Designing a minibinder against the molybdopterin synthase sulfur carrier subunit

The target, the molybdopterin synthase sulfur carrier subunit from Bacillaceae, has this sequence: MIKVLFFAGLAEQAGQAETEVDFAGRTVEELTEWAIDTHRLSPDSLNGAMVAVNEEFASQSTELTAGDVVAFIPPVSGG

The starting binder has 91 residues: GEREEIRELIREAEAISQDSPEAFRKIMRELLRKASESPEYARVYSDFLTAVYAKKVLYRSIARGKISSEEELRERRDFVASNLRGVKRQL

In silico complex, binder last:
């Protein structure tokens, strides 16, 4: 299972601050597409967001392993 | 006033976030308590958590050699600084 953390407005959009999904062996890009589709997240919020895996910056091609924690970190520039 | 108390708690949390995990958690718990009592500050709390997490990720990534270029480092630092600035702008 992969743990997914939603921050700031993404948590509001998703209706939860964290969830677990069976995405081991798939990529950050695939997980991002799933999150958008499943939670109807705003593409603009995710376009500016940074993605972390296990508290380190990750790329869209990063492959996920069971027990990984993925965080979607949106900009919160106050206005 | 309450706004000033929130501002001061954020200053304290920023000052100690790397040096004392126990003190940081205590301050964050108090910040959450105040945000729960005053819904207008719930966004400040949520945005500050986001900024703190981004900063943690930045420092961990630097320490682990996970930043591939000076350009990437500048972009990540700018993102963290902008998030912190956005939090303070609300206060």
């Amino acid at each position: 299972m992969i743990k997914v953390l939603f921050f700031a407005g993404l948590a509001e959009q998703a209706g939860q601050a964290e969830t677990e999904v069976d995405f081991a062996g798939r990529t950050v890009e695939e997980l991002t597409e799933w999150a958008i589709d499943t939670h109807r997240l705003s593409p603009d919020s995710l376009n500016g967001a940074m993605v972390a895996v296990n508290e380190e910056f990750a790329s869209q091609s990063t492959e996920l392993t069971a027990g990984d924690v993925v965080a979607f970190i949106p900009p919160v520039s106050g206005g | 006033g309450e706004r000033e108390e929130i501002r001061e708690l954020i200053r304290e949390a920023e000052a100690i976030s790397q040096d004392s995990p126990e003190a940081f958690r205590k301050i964050m718990r108090e910040l959450l308590r105040k945000a729960s009592e005053s819904p207008e500050y719930a966004r400040v709390y949520s945005d500050f958590l986001t900024a703190v997490y981004a900063k943690k990720v930045l420092y961990r990534s630097i320490a682990r050699g996970k930043i591939s270029s000076e350009e990437e480092l500048r972009e990540r630092r700018d993102f963290v600084a902008s998030n912190l600035r956005g939090v303070k702008r609300q206060l």

The binder's third and fourth helices meet a site with three parts: a nonpolar patch including the target's Leu5, Phe7, Met50 and Ile73, a loop bearing Glu55, Glu56 and Phe57, and a tail beginning at Pro74. All structures and binding outcomes here are computed, and none comes from an experiment. Each trial edits the binder and is compared with the baseline, the best design so far.

Q: What happens on changing arginine 76 to lysine?

A: The design scores level with the baseline and is set aside. In helix 4, arginine lies against the target's Met50 and Phe57, while the shorter lysine reaches only Phe57. This particular contact with Met50 appears dispensable.

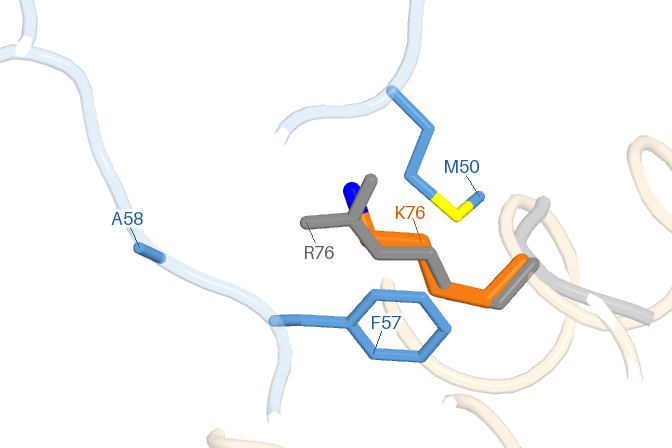
Arginine 76 to lysine near the target's Met50 and Phe57, with the old side chain gray, the new one orange and target residues blue. Only one of the repeated predictions is pictured each time, with dashes for its possible hydrogen bonds; some don't hold up in repeat predictions, and the text doesn't count them.

Q: What about valine 57 to arginine, arginine 76 to phenylalanine and glycine 86 to tyrosine?

A: Predicted binding is far weaker, with no reliable bound arrangement, so the baseline stays. The binder's Val57, in helix 3, had nestled against the target's Ala52, Glu55, Glu56 and Phe57, and its Gly86 had skimmed the tail. Bulky replacements may crowd either spot, though no single edit can be blamed.

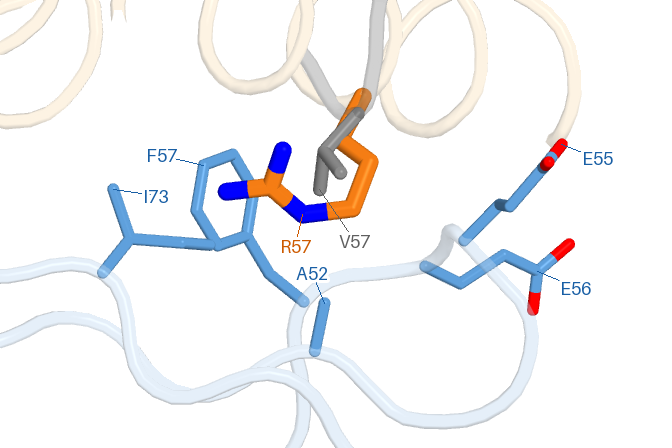
Valine 57 to arginine near the target's Ala52, Glu55, Glu56 and Phe57.

Q: How do alanine 54 to tyrosine and valine 57 to asparagine fare?

A: The pair scores far below the baseline and is dropped. No dependable complex emerges. The binder's Ala54 had just grazed the target's Ile73, so a tyrosine ring may not fit, while asparagine puts a polar amide where valine offered a nonpolar surface.

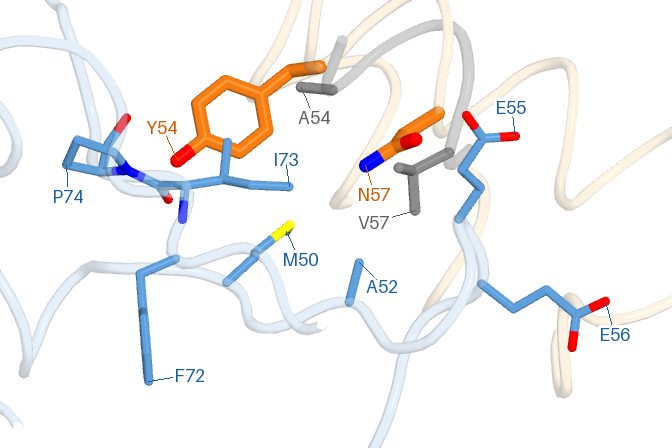
Valine 57 to asparagine and alanine 54 to tyrosine, overlaid on the baseline's pose near the target's Met50, Ala52 and Ile73.

Q: What does asparagine 83 to serine do?

A: Predicted binding is essentially unchanged, as is the baseline. From helix 4, asparagine hydrogen-bonds to the target's backbone at Pro74 and Val76 and touches Pro75 and Val76. Serine keeps only the contact with Val76, suggesting that those bonds add little here.

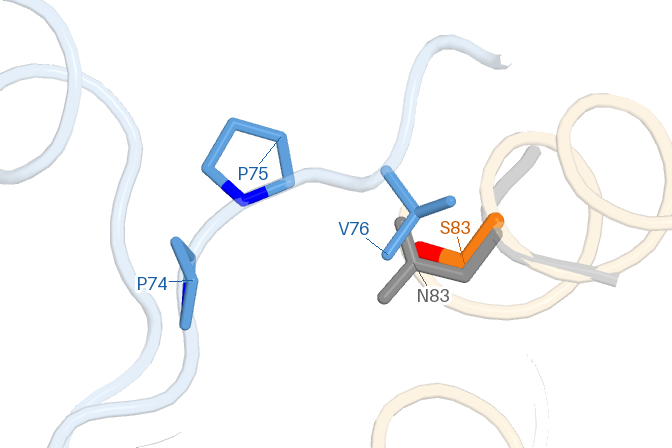
Asparagine 83 to serine near the target's Pro74, Pro75 and Val76.

Q: What follows from serine 61 to isoleucine?

A: The design is predicted to bind more weakly and is discarded. Serine, in helix 3, hydrogen-bonds to the backbone of the target's Phe57. Isoleucine touches Glu56 and Phe57 but has no hydroxyl to make that bond, and the binder's Leu58 loses contact with Phe57. A small polar side chain seems better suited.

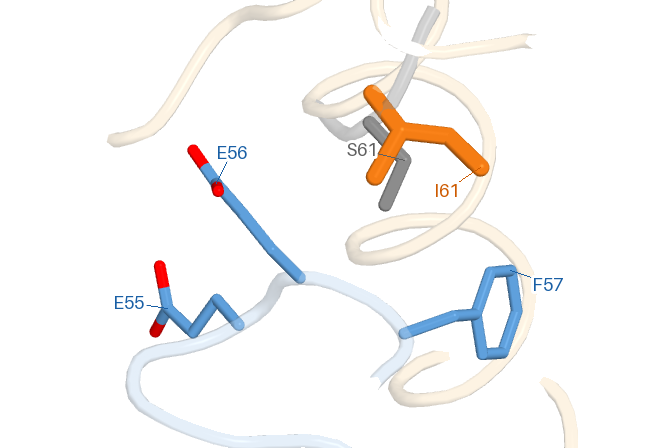
Serine 61 to isoleucine near the target's Glu55, Glu56 and Phe57.

Q: What is the effect of arginine 43 to proline?

A: This design scores above the baseline and replaces it. Neither residue makes lasting contact with the target, but farther along helix 3, the binder's Thr50 now reaches the target's Pro74. Proline restricts the backbone and may adjust how the helix sits, although the contacts do not establish a cause.

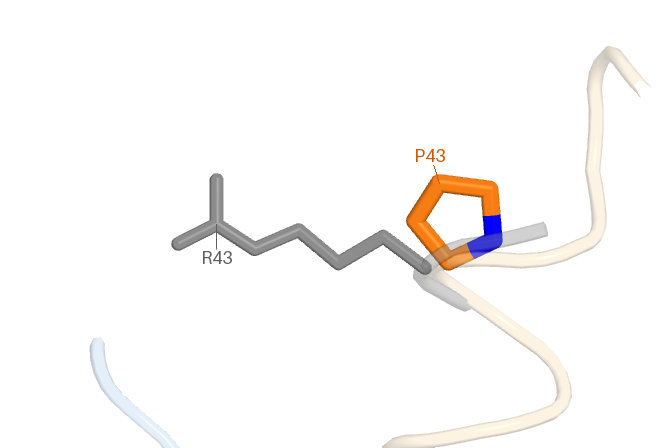
Arginine 43 to proline, with no target residue close enough to draw.

Q: How about valine 57 to alanine with leucine 84 to valine?

A: The score hardly moves, and neither edit is kept. Of valine's partners on the target, alanine retains only Phe57, and the binder's Ser61 stops resting against that residue. Binder position 84 makes no regular contact either way. Valine's broader reach at position 57 appears unnecessary.

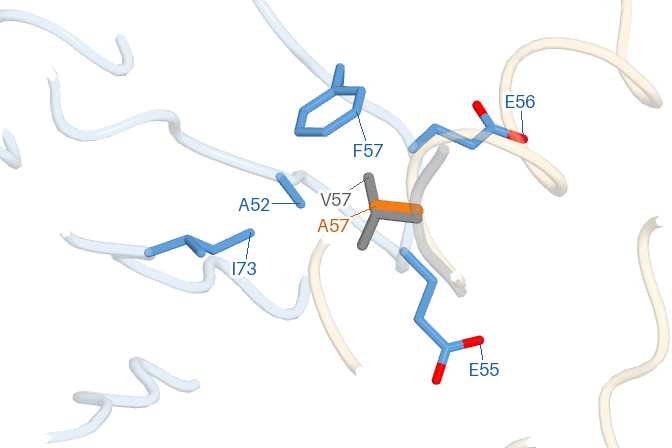
Valine 57 to alanine near the target's Ala52, Glu55, Glu56 and Phe57.

Q: What comes of valine 57 to leucine and glutamate 75 to methionine?

A: Much weaker binding is predicted, so the baseline holds. Leucine reaches the target's Ile73 but leaves Glu56, and the binder's Met75 lacks glutamate's faint contact with the target's Met50. The binder's Arg60 trades its salt bridge with Glu56 for one with Glu55 and loses a hydrogen bond to the target's Asn54 backbone, while its Thr50 leaves Pro74. Leucine's extra bulk may displace helix 3, though the edits are not tested separately.

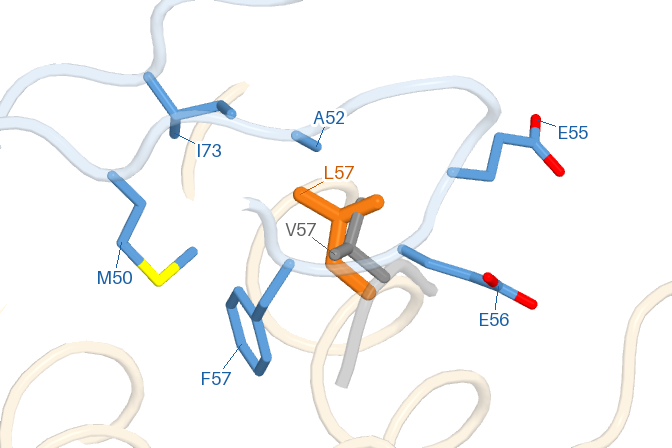
Valine 57 to leucine near the target's Ala52, Glu55, Phe57 and Ile73.

Q: What happens with arginine 85 to tyrosine?

A: The variant scores about the same as the baseline and is not adopted. Arginine, in helix 4, only brushes the target's terminal Gly79, and tyrosine finds no consistent partner, so little seems to be lost.

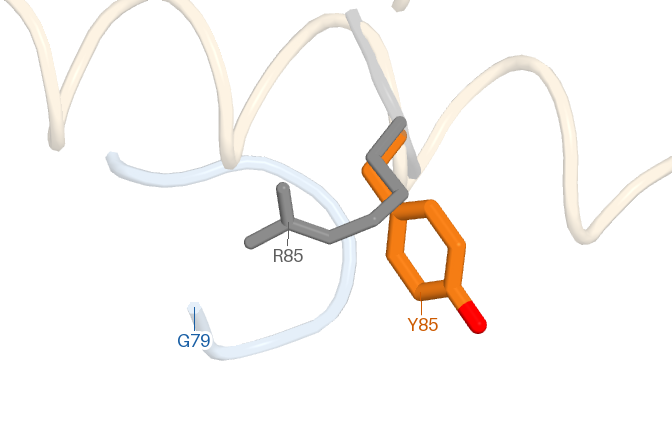
Arginine 85 to tyrosine near the target's Gly79.

Q: How do threonine 50 to phenylalanine, asparagine 83 to glutamate and glycine 86 to isoleucine fare?

A: They score far below the baseline, yield no trustworthy pose and are dropped. The binder's Thr50 had fitted against the target's Phe7, Pro74 and Val76, where a ring may be too large. Glutamate cannot donate asparagine's hydrogen bonds to the tail, and isoleucine adds bulk beside it. Any of these could contribute.

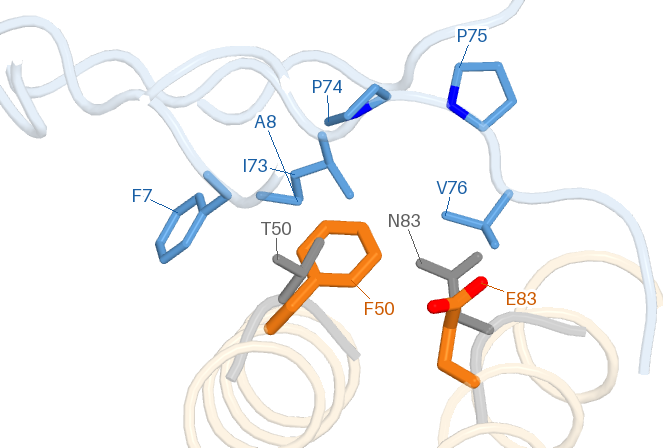
Threonine 50 to phenylalanine and asparagine 83 to glutamate near the target's Phe7, Pro74 and Val76.

Q: What about valine 57 to alanine, arginine 89 to asparagine and glutamine 90 to asparagine?

A: The design is predicted to bind more tightly and becomes the baseline. Alanine again touches only the target's Phe57. The binder's Asn89 keeps arginine's hydrogen bond to the target's Gly78 backbone, and Asn90 bonds to the backbone of Ser77, which glutamine merely grazed. Since the earlier alanine trial was neutral, these short amides beside the tail may supply the gain, but neither is tested alone.

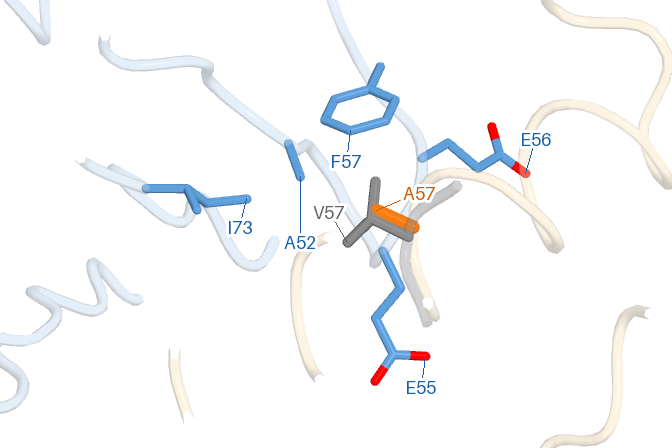
Valine 57 to alanine near the target's Ala52, Glu55, Glu56 and Phe57.

Q: What follows from alanine 57 to valine, lysine 66 to tyrosine and phenylalanine 79 to leucine?

A: The score falls far below the baseline, which stands. Valine regains its wider contacts, and the binder's Tyr66, in a loop, hydrogen-bonds to the target's Glu56. However, leucine scarcely reaches the target's Met50 and Pro75, whereas phenylalanine covered both, plus Ile73 and Pro74. The binder's Thr50, Tyr53 and Arg60 each lose a contact too. Valine served in earlier baselines, so the missing ring is a plausible, unproven cause.

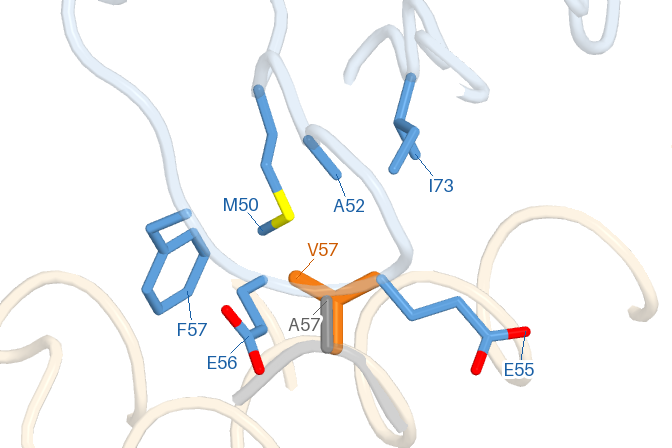
Alanine 57 to valine near the target's Met50, Ala52 and Phe57.

Q: What do serine 82 to asparagine and arginine 85 to asparagine do?

A: The pair is predicted to bind more weakly and is left behind. Both old side chains had met the target's Gly79, serine only lightly, and neither new one does. The binder's Asn90 gains a bond to that residue's backbone, but Asn89 loses its bond to Gly78. The hold on the tail may be looser overall.

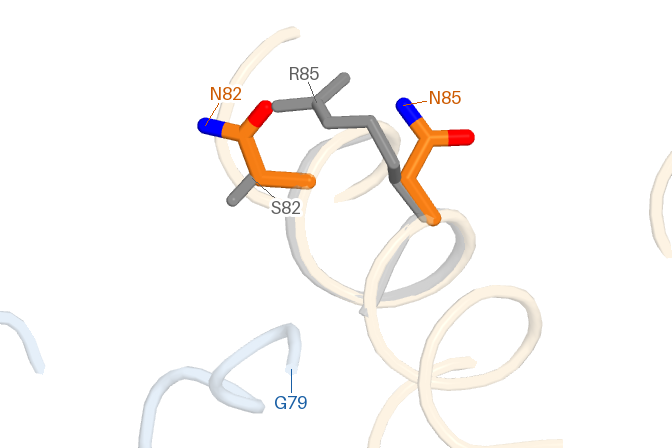
Serine 82 to asparagine and arginine 85 to asparagine near the target's Gly79.

Q: What results from serine 46 to alanine and arginine 76 to proline?

A: Tighter binding is predicted, and both edits enter the baseline. Alanine, in helix 3, settles against the target's Ala8, which serine only skirted. Proline preserves arginine's contacts with the target's Met50 and Phe57, although the binder's Asn83 loses its bond to Pro74. Compact nonpolar side chains may suit these nonpolar partners, but the credit cannot be divided.

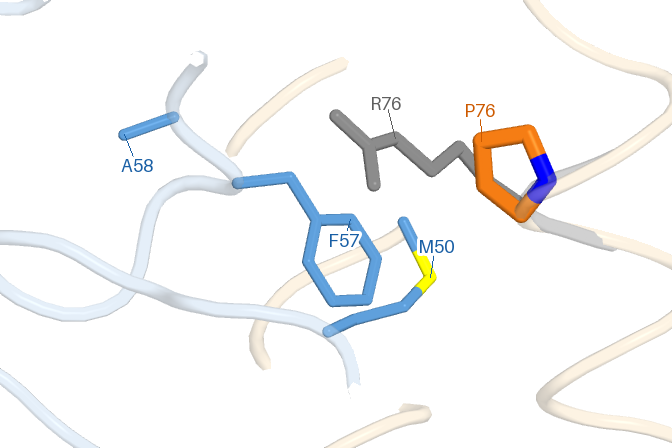
Arginine 76 to proline near the target's Met50 and Phe57.

Q: How about aspartate 47 to glycine, leucine 58 to proline and arginine 60 to lysine?

A: With a score far below the baseline and no convincing complex, these edits are dropped. The binder's Asp47 had touched the target's Val76, its Leu58 had met Phe57, and its Arg60 had bonded to Asn54 and Glu56. Glycine and a mid-helix proline may destabilize helix 3, while lysine offers fewer hydrogen bonds than arginine.

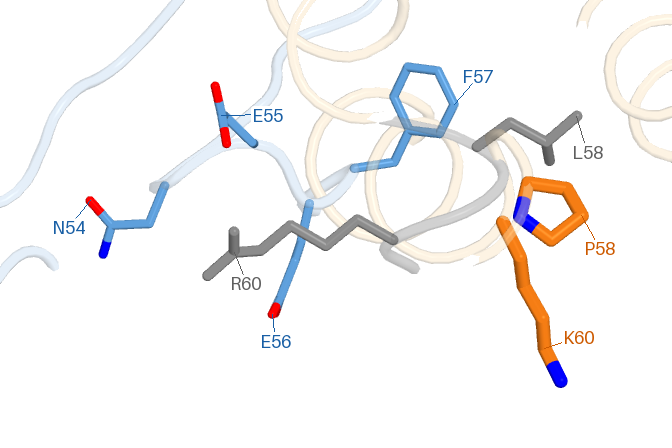
Arginine 60 to lysine and leucine 58 to proline, overlaid on the baseline's pose near the target's Asn54, Glu56 and Phe57.

Q: What happens with glycine 1 to serine, alanine 46 to serine and glutamate 70 to alanine?

A: The design is predicted to bind far more weakly, and the baseline remains. Binder positions 1 and 70 make no sustained target contact before or after. Serine at 46 only grazes the target's Ala8, and the binder's Arg60 loses its bond to Asn54, while Asn83 regains one to Pro74. This fits a preference for alanine at 46, though the contacts hardly explain so large a drop.

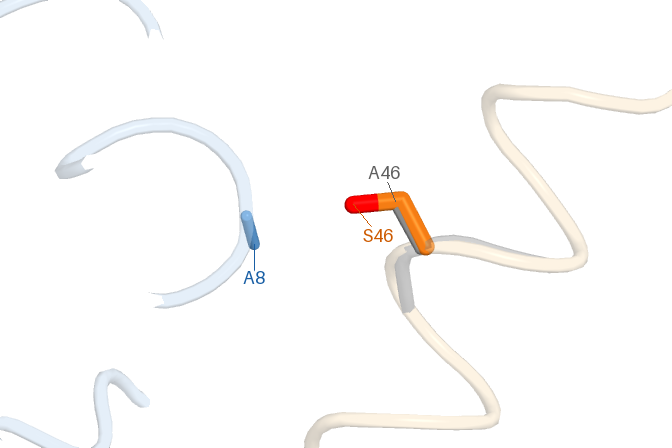
Alanine 46 to serine near the target's Ala8.

The best design carries Pro43, Ala46, Ala57, Pro76, Asn89 and Asn90, has a confidently modelled interface and scores far above the start: GEREEIRELIREAEAISQDSPEAFRKIMRELLRKASESPEYAPVYADFLTAVYAKKALYRSIARGKISSEEELREPRDFVASNLRGVKNNL

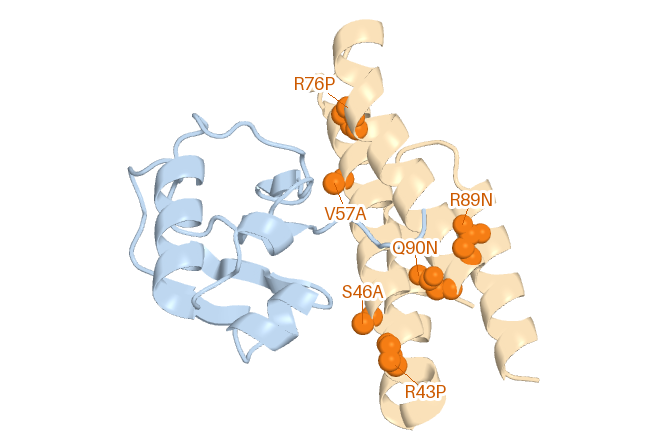
The final complex, with the target pale blue, the binder pale orange and side chains that differ from the start as orange spheres.

For the target's nonpolar patch and the start of its tail, the predictions favor the binder's aromatic Tyr53 and Phe79 alongside compact Ala46, Thr50 and Pro76, although Tyr53 is never varied. At the target's acidic loop, they favor a small nonpolar residue at binder position 57, a hydrogen-bonding Ser61, and positive charges at 56, 60, 64 and 66 to pair with Glu55 and Glu56. Along the tail, they favor hydrogen-bond partners for the target's backbone, supplied by the binder's Ser82, Arg85, Asn89 and Asn90. The binder's Pro43 appears to help indirectly.

The predictions argue against isoleucine at binder position 61. Less certainly, because the edits come in groups, they disfavor added bulk at 50, 54, 57 or 86, losing the ring at 79, and helix-breaking residues at 47 or 58.